Nanobody variants against a bleomycin resistance protein

The target was the bleomycin resistance protein from Pseudomonadota.

Target sequence: MEWAALVPELICSDLAESVCFYRDVLGFRIRFERPEDGFAYLEIGRAQLMLEQYSRDAWLIGLLERPFGRGINLQIEVDSLDPILDRIRNAGVALFVEPRTSWYRQDDIEHGQIEMLVQDPDGYLLRLVEILPERPVSG

Starting nanobody, numbered sequentially along the chain: QLQLVESGGGLVQAGGSMRLSCAASGSIIGYVMGWHRQAPGKQRELVAAIANRRTNYDDSVKGRFTISRDNTKNTVYLQMNSLKVEDTAVYYCARRRFHGKIVISYWGQGTQVTVSS

In silico complex, binder last:
């Protein structure tokens, strides 16, 4: 079990709601939590993040207004988007960007990924990515 | 120092079958694994690639070759059926990661496959 060298901490308006979204909809697991301190440490695959309940003592550089996290998105690589997409739709959550495939050419092969974007309960923008096998460039 | 060791190559009659294996000395989880081949006098070309459960194949082998992976054994396989003389080549295993338009690649030493008529 390794700790990541960079781990985002997201201030949440309602920690319990956010934990439920990340765990039950996105499929994160809780590595550990301190509910009495308003804190949860979550992971999916090799991605790690922290959720912290808003408090007056939080390290904030200004007024926190929804949607939170303006100007940033978190790219999170997952094994498969399909089960996450199913849970997102069953939960009635709207996608910010519907699943799309992108290909990047390198010499005579292409590298690809599928991505979709969703906002968490506070509006933090998540970019969920599934890596695709390489394919040859046609012609 | 990741090592990729291919095995299973050799001589086979046209129309026959052969299975290549590639054992990695480290985890293959989170990587795209692939088989490339290089025939004499030709450039190395992609034969098959596998991400988690998705696969891609060169058109010349589609329907005849199958790539698979066993993440618990850190091993990738290439099942080659209905072999043709033009499949003769050195077959290389690759472990690749693509992120931010940067590709990090590790290659095996290769294994010779010779298809005789």
């Amino acid at each position: 079990m390794e700790w990541a060298a960079l781990v985002p901490e997201l201030i949440c308006s309602d920690l319990a709601e956010s934990v439920c979204f990340y765990r039950d909809v996105l499929g994160f697991r809780i590595r550990f939590e301190r509910p009495e301190d308003g804190f949860a440490y979550l992971e999916i695959g090799r991605a790690q993040l922290m959720l912290e309940q808003y408090s007056r003592d939080a390290w904030l550089i200004g007024l926190l207004e929804r949607p939170f996290g303006r100007g940033i998105n978190l790219q999170i690589e997952v094994d498969s988007l399909d089960p996450i997409l199913d849970r997102i739709r069953n939960a009635g959550v709207a996608l910010f960007v519907e699943p799309r495939t992108s290909w990047y050419r390198q010499d005579d092969i292409e590298h690809g990924q599928i991505e979709m974007l969703v906002q968490d309960p506070d509006g933090y923008l998540l970019r969920l990515v599934e890596i695709l096998p390489e394919r040859p460039v046609s012609g | 120092q990741l090592q990729l060791v291919e095995s299973g190559g050799g001589l086979v009659q046209a129309g026959g079958s052969m299975r290549l294996s590639c054992a990695a000395s480290g985890s293959i989880i989170g990587y795209v694994m692939g088989w490339h081949r290089q025939a004499p006098g030709k450039q190395r070309e992609l034969v098959a690639a596998i991400a988690n459960r998705r696969t891609n194949y060169d058109d010349s082998v589609k329907g005849r070759f199958t790539i698979s992976r066993d993440n618990t054994k850190n091993t990738v396989y290439l099942q080659m059926n209905s072999l043709k003389v033009e499949d003769t080549a050195v077959y290389y295993c690759a472990r690749r990661r693509f992120h931010g338009k940067i590709v990090i690649s590790y290659w095996g030493q290769g294994t010779q496959v010779t298809v005789s008529s």

All structures and effects described here were computed, and none was confirmed by experiment.

The first mutant, G30->L/I50->V, was a poorer predicted binder than the starting design, which remained the parent. Binder G30 in CDR1 had grazed target R46 and E77, and I50 in CDR2 had grazed target P133. The mutant could not be placed reliably on the target, so its contacts were unknown.

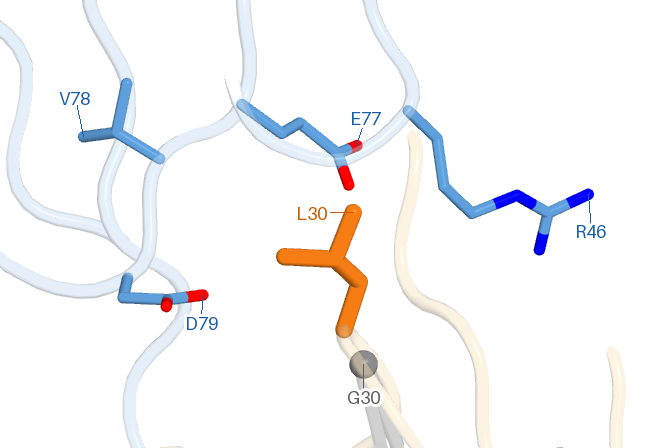
G30->L near target R46, E77, V78 and D79, with the old side chain in gray, the new one in orange and target residues in blue. In every panel, a dashed line is a polar contact in that particular model; only those that persist from model to model count as bonds in the text.

G30->L alone was also predicted to weaken binding, and again gave no trustworthy arrangement of the complex. Leucine was therefore enough to do harm without the change at position 50. There may have been too little room beside target R46 and E77, or the loop may have needed the flexibility of glycine.

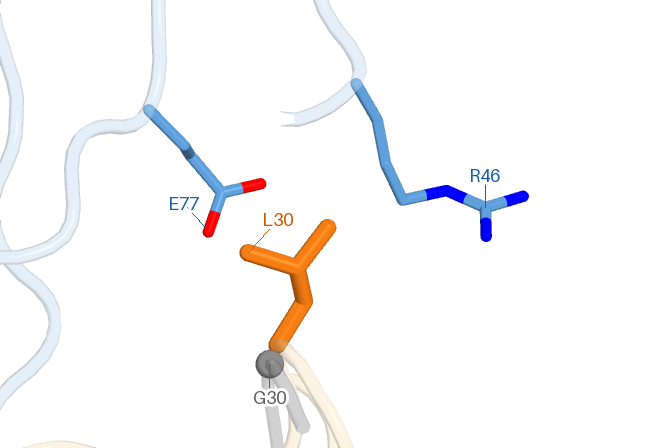
G30->L beside target R46 and E77.

K101->G in CDR3 gave a better predicted binder and became the parent. Neither the lysine nor the glycine made a persistent contact with the target, so the contacts did not explain the gain.

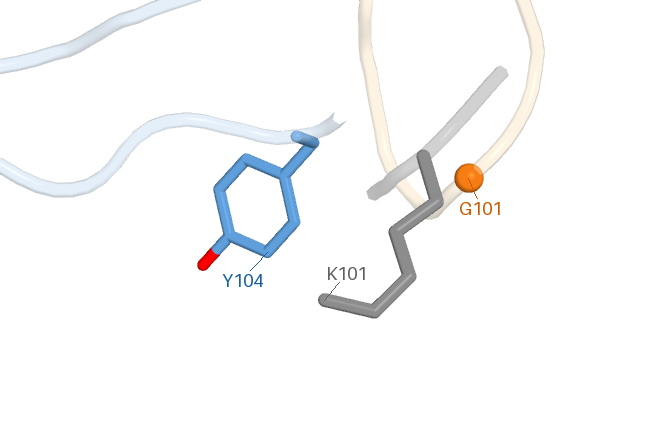
K101->G shown with target Y104.

F98->W in CDR3 left predicted binding about the same and was not kept. The phenylalanine had rested against target Y104 and H111. The larger tryptophan retained both and also reached target Q106, but binder V103 lost its own contact with Q106, so the changes may have cancelled.

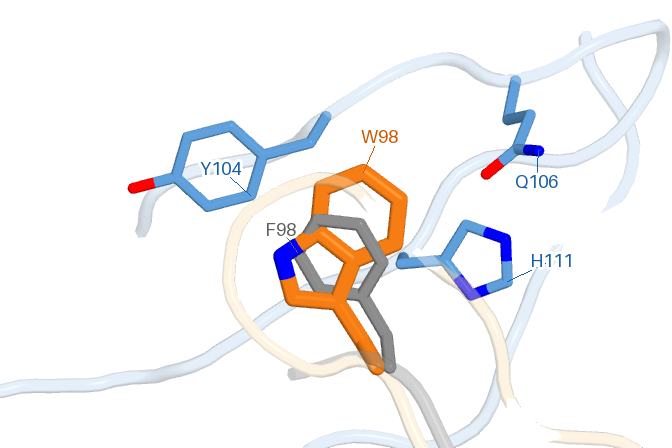
F98->W with target Y104, Q106 and H111.

R54->L/V103->S was predicted to weaken binding. In CDR2, R54 had formed salt bridges with target D82 and E130 and lain along E130, L132 and P133, whereas leucine met only P133. In CDR3, serine traded the packing of V103 against target Q106 and H111 for a hydrogen bond to Q106, while binder R96 picked up target I109. Either substitution could have caused the decline, and neither was kept.

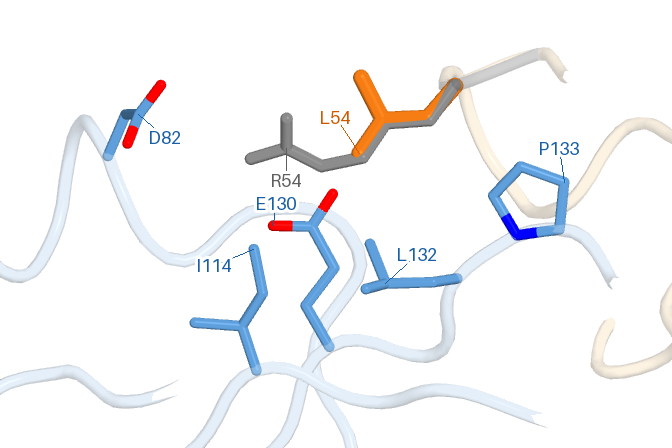
R54->L with target D82, I114, E130, L132 and P133.

With N56->Y in CDR2, predicted binding was essentially unchanged, and the parent stayed. Tyrosine preserved the contacts with target P133 and R135 and added P136, but gave up the asparagine's hydrogen bond to the backbone of target E134. Binder A49 also lost touch with target P133 and E134. The ring's extra surface may have just offset these losses.

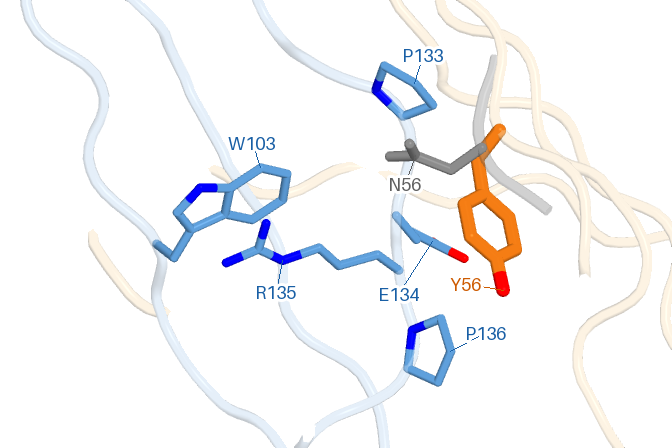
N56->Y with target W103, P133, E134, R135 and P136.

The CDR3 mutant R97->M was a poorer predicted binder. The arginine had formed a salt bridge with target E77, despite lying near the like charge of target R46, and methionine found no lasting contact. Binder R54 also lost its salt bridge to target D82. New contacts from binder F98 to target G112 and from binder H99 to target E77 did not compensate, suggesting that the charge pair was worth more than the nearby repulsion cost.

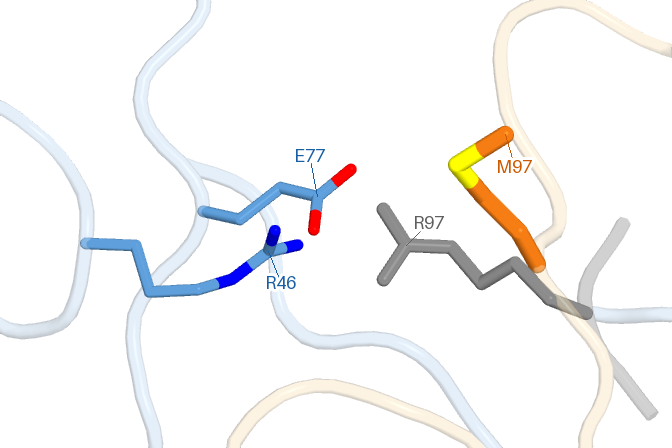
R97->M beside target R46 and E77.

R53->L in CDR2 made no appreciable difference to predicted binding and was set aside. The arginine had leaned on target S80, while leucine only brushed D79 and S80, and binder N52 gained a hydrogen bond to target D79. In this parent, position 53 appeared to contribute little.

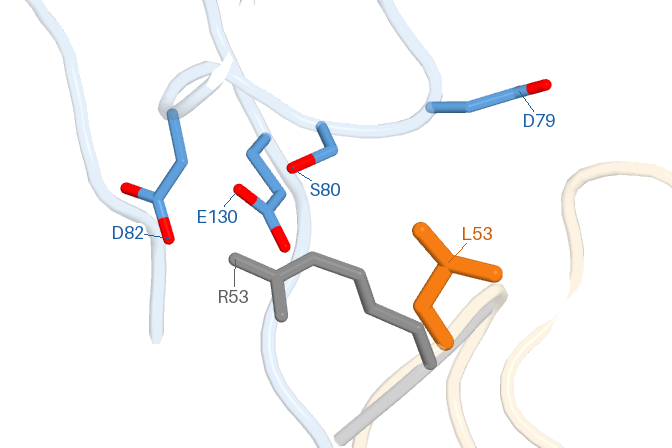
R53->L with target D79, S80, D82 and E130.

V32->H in CDR1 was predicted to weaken binding. Valine had touched only target E134, whereas histidine reached I131, L132 and E134 and hydrogen-bonded to the L132 backbone. Binder Y31 also gained a hydrogen bond to target R46. However, binder R54, N56 and V103 lost contacts with target D82, P133 and Q106, respectively. The bulkier ring may have made its local gains by disturbing the fit elsewhere.

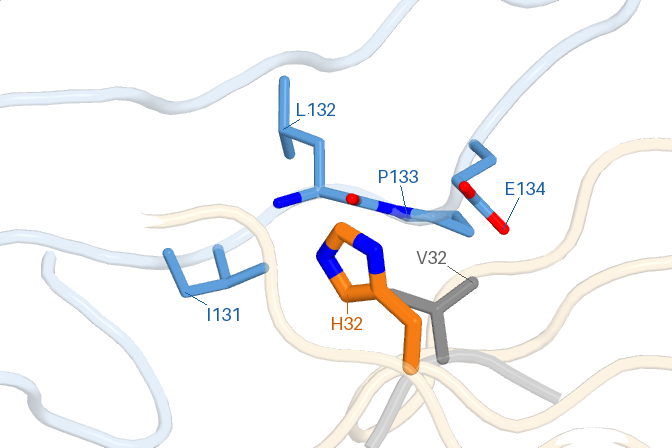
V32->H with target I131, L132, P133 and E134.

F98->N produced a poorer predicted binder. Asparagine stayed against target H111 but no longer reached Y104, and binder N56 lost its contact with target R135. Since tryptophan had been tolerated here, this aromatic patch of the target seemed to prefer a large ring to a small polar amide.

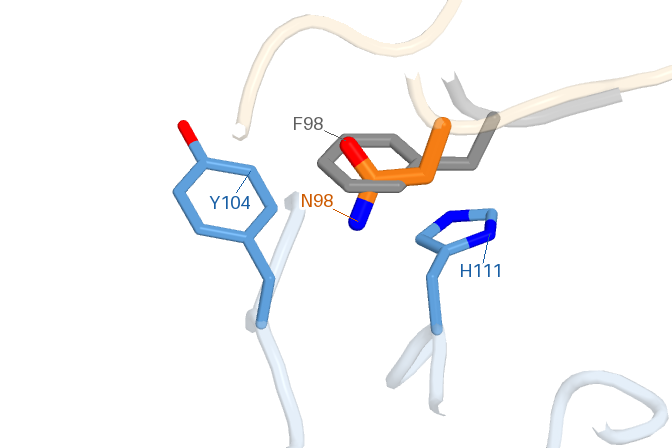
F98->N beside target Y104 and H111.

The mutant I50->L was neither a better nor a poorer predicted binder, and the parent was retained. Both side chains only skimmed target P133, consistent with a conservative exchange at a position that had little direct role in the interface.

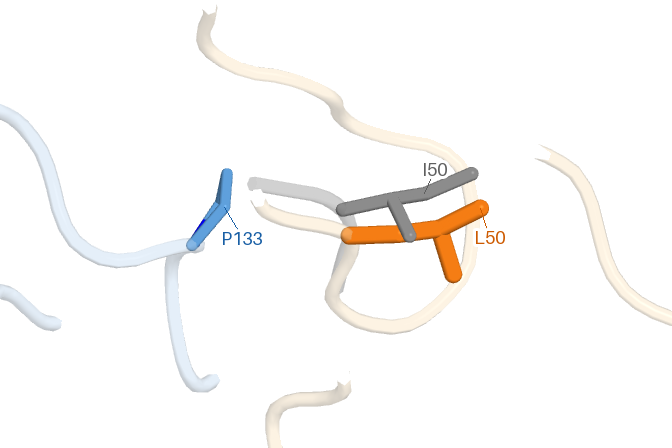
I50->L shown with target P133.

R54->A was predicted to weaken binding. Alanine kept the contact with target P133 but lost the salt bridges to D82 and E130 and the packing against E130 and L132. This single substitution showed that the arginine mattered in its own right, probably because it offered both a charge for the acidic residues and a long aliphatic stem for their nonpolar neighbours.

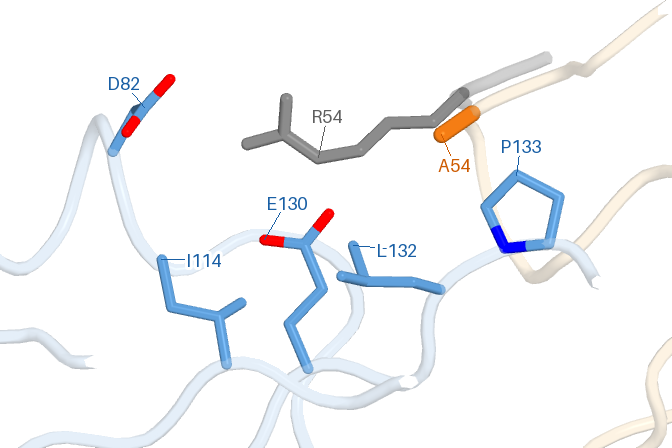
R54->A with target D82, I114, E130, L132 and P133.

The CDR2 double mutant R54->L/T55->L was a poorer predicted binder. Leucine at 54 again retained only target P133, while position 55 made no more than glancing contact with P133 before or after. Loss of the arginine was the likelier cause, although T55->L was not tested alone.

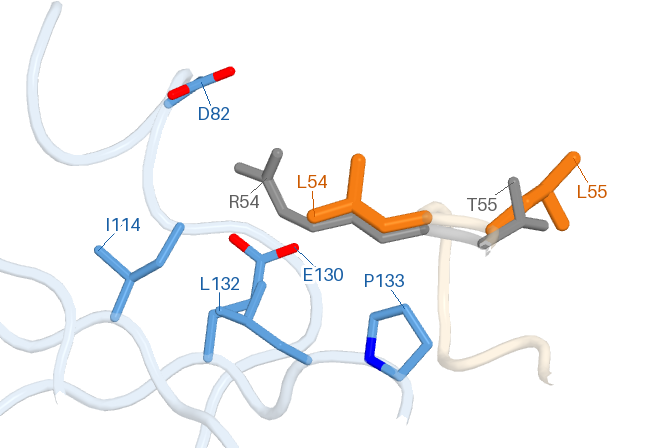
The R54->L/T55->L mutant with target D82, I114, E130, L132 and P133.

R96->T in CDR3 was predicted to strengthen binding and joined K101->G in the parent. The arginine had hydrogen-bonded to target Q106 and formed a salt bridge with E134. Threonine gave up both, but still lay against E134 and made a hydrogen bond to it. Binder F98 now reached target G112, and binder V103 reached target Y104. The shorter side chain may have let CDR3 settle closer to the aromatic patch, outweighing the lost charge pair.

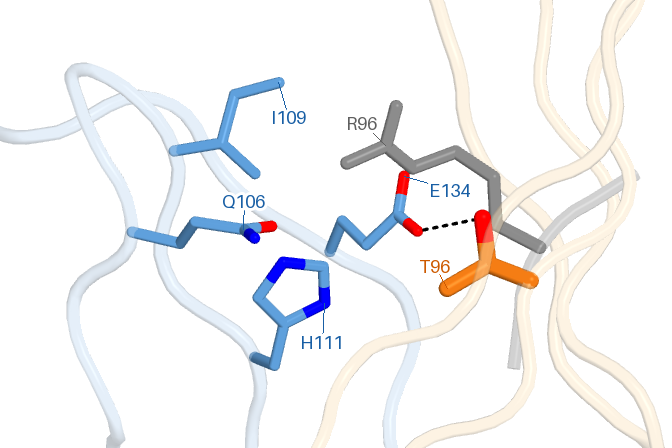
R96->T with target Q106, I109, H111 and E134.

V32->S/A51->M yielded a better predicted binder, and both substitutions were kept. Serine replaced the valine's packing against target P133 and E134 with a hydrogen bond to E134. In CDR2, methionine preserved the alanine's contacts with target L132 and P133 and extended to I131. Binder R53 gained a hydrogen bond to target S80 and a salt bridge with D82. Meanwhile, binder A49 and N56 stopped packing against target P133, and binder T96 lost its hydrogen bond to E134. A hydroxyl beside a carboxylate and a longer nonpolar chain on a hydrophobic stretch were both plausible gains, but their effects were not separated.

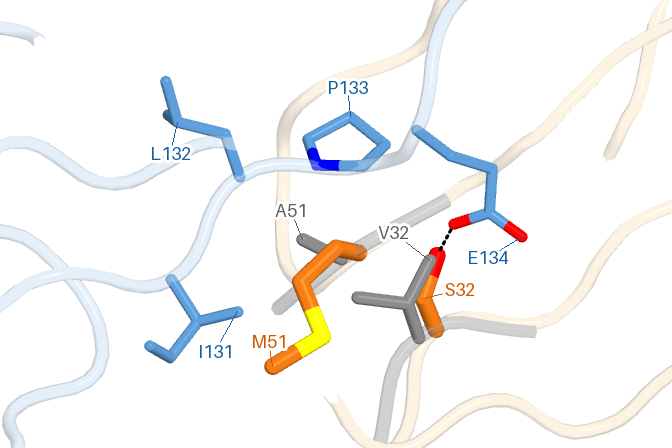
V32->S/A51->M with target I131, L132, P133 and E134.

The best design overall carried V32->S/A51->M/R96->T/K101->G. It was a far better predicted binder than the start, and its interface was modelled with moderate confidence.

Final sequence: QLQLVESGGGLVQAGGSMRLSCAASGSIIGYSMGWHRQAPGKQRELVAAIMNRRTNYDDSVKGRFTISRDNTKNTVYLQMNSLKVEDTAVYYCARTRFHGGIVISYWGQGTQVTVSS

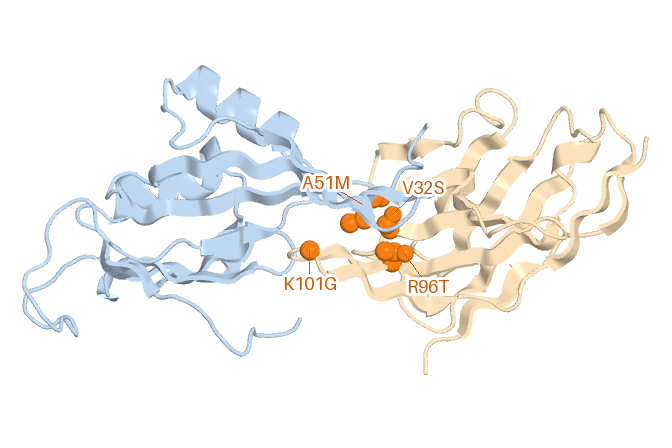
The whole final complex, with the target in pale blue, the binder in pale orange and the side chains that differ from the start as orange spheres.

Overall, the predictions favored a binder that covered the target stretch from I131 to P136 with nonpolar surface and well-placed hydrogen bonds. Binder L46 in the framework, A49, M51 and the stem of R54 supplied packing, N56 bonded to the target backbone, and the small polar S32 met target E134. The other acidic residues favored positive partners, with binder R54 at target E130, R97 at E77 and, in the final design, R53 at D82, while the polar N52 met the backbone of D79. Target Y104 and H111 favored an aromatic ring at binder position 98, accompanied by the nonpolar V103. Elsewhere in CDR3, threonine was preferred to arginine at 96, and glycine to lysine at 101.

The predictions argued against leucine at binder position 30, histidine at 32, a small polar residue at 98 and removal of the arginine at 54 or 97. Larger side chains that added local contacts at positions 56 and 98 also cost contacts elsewhere and brought no predicted benefit.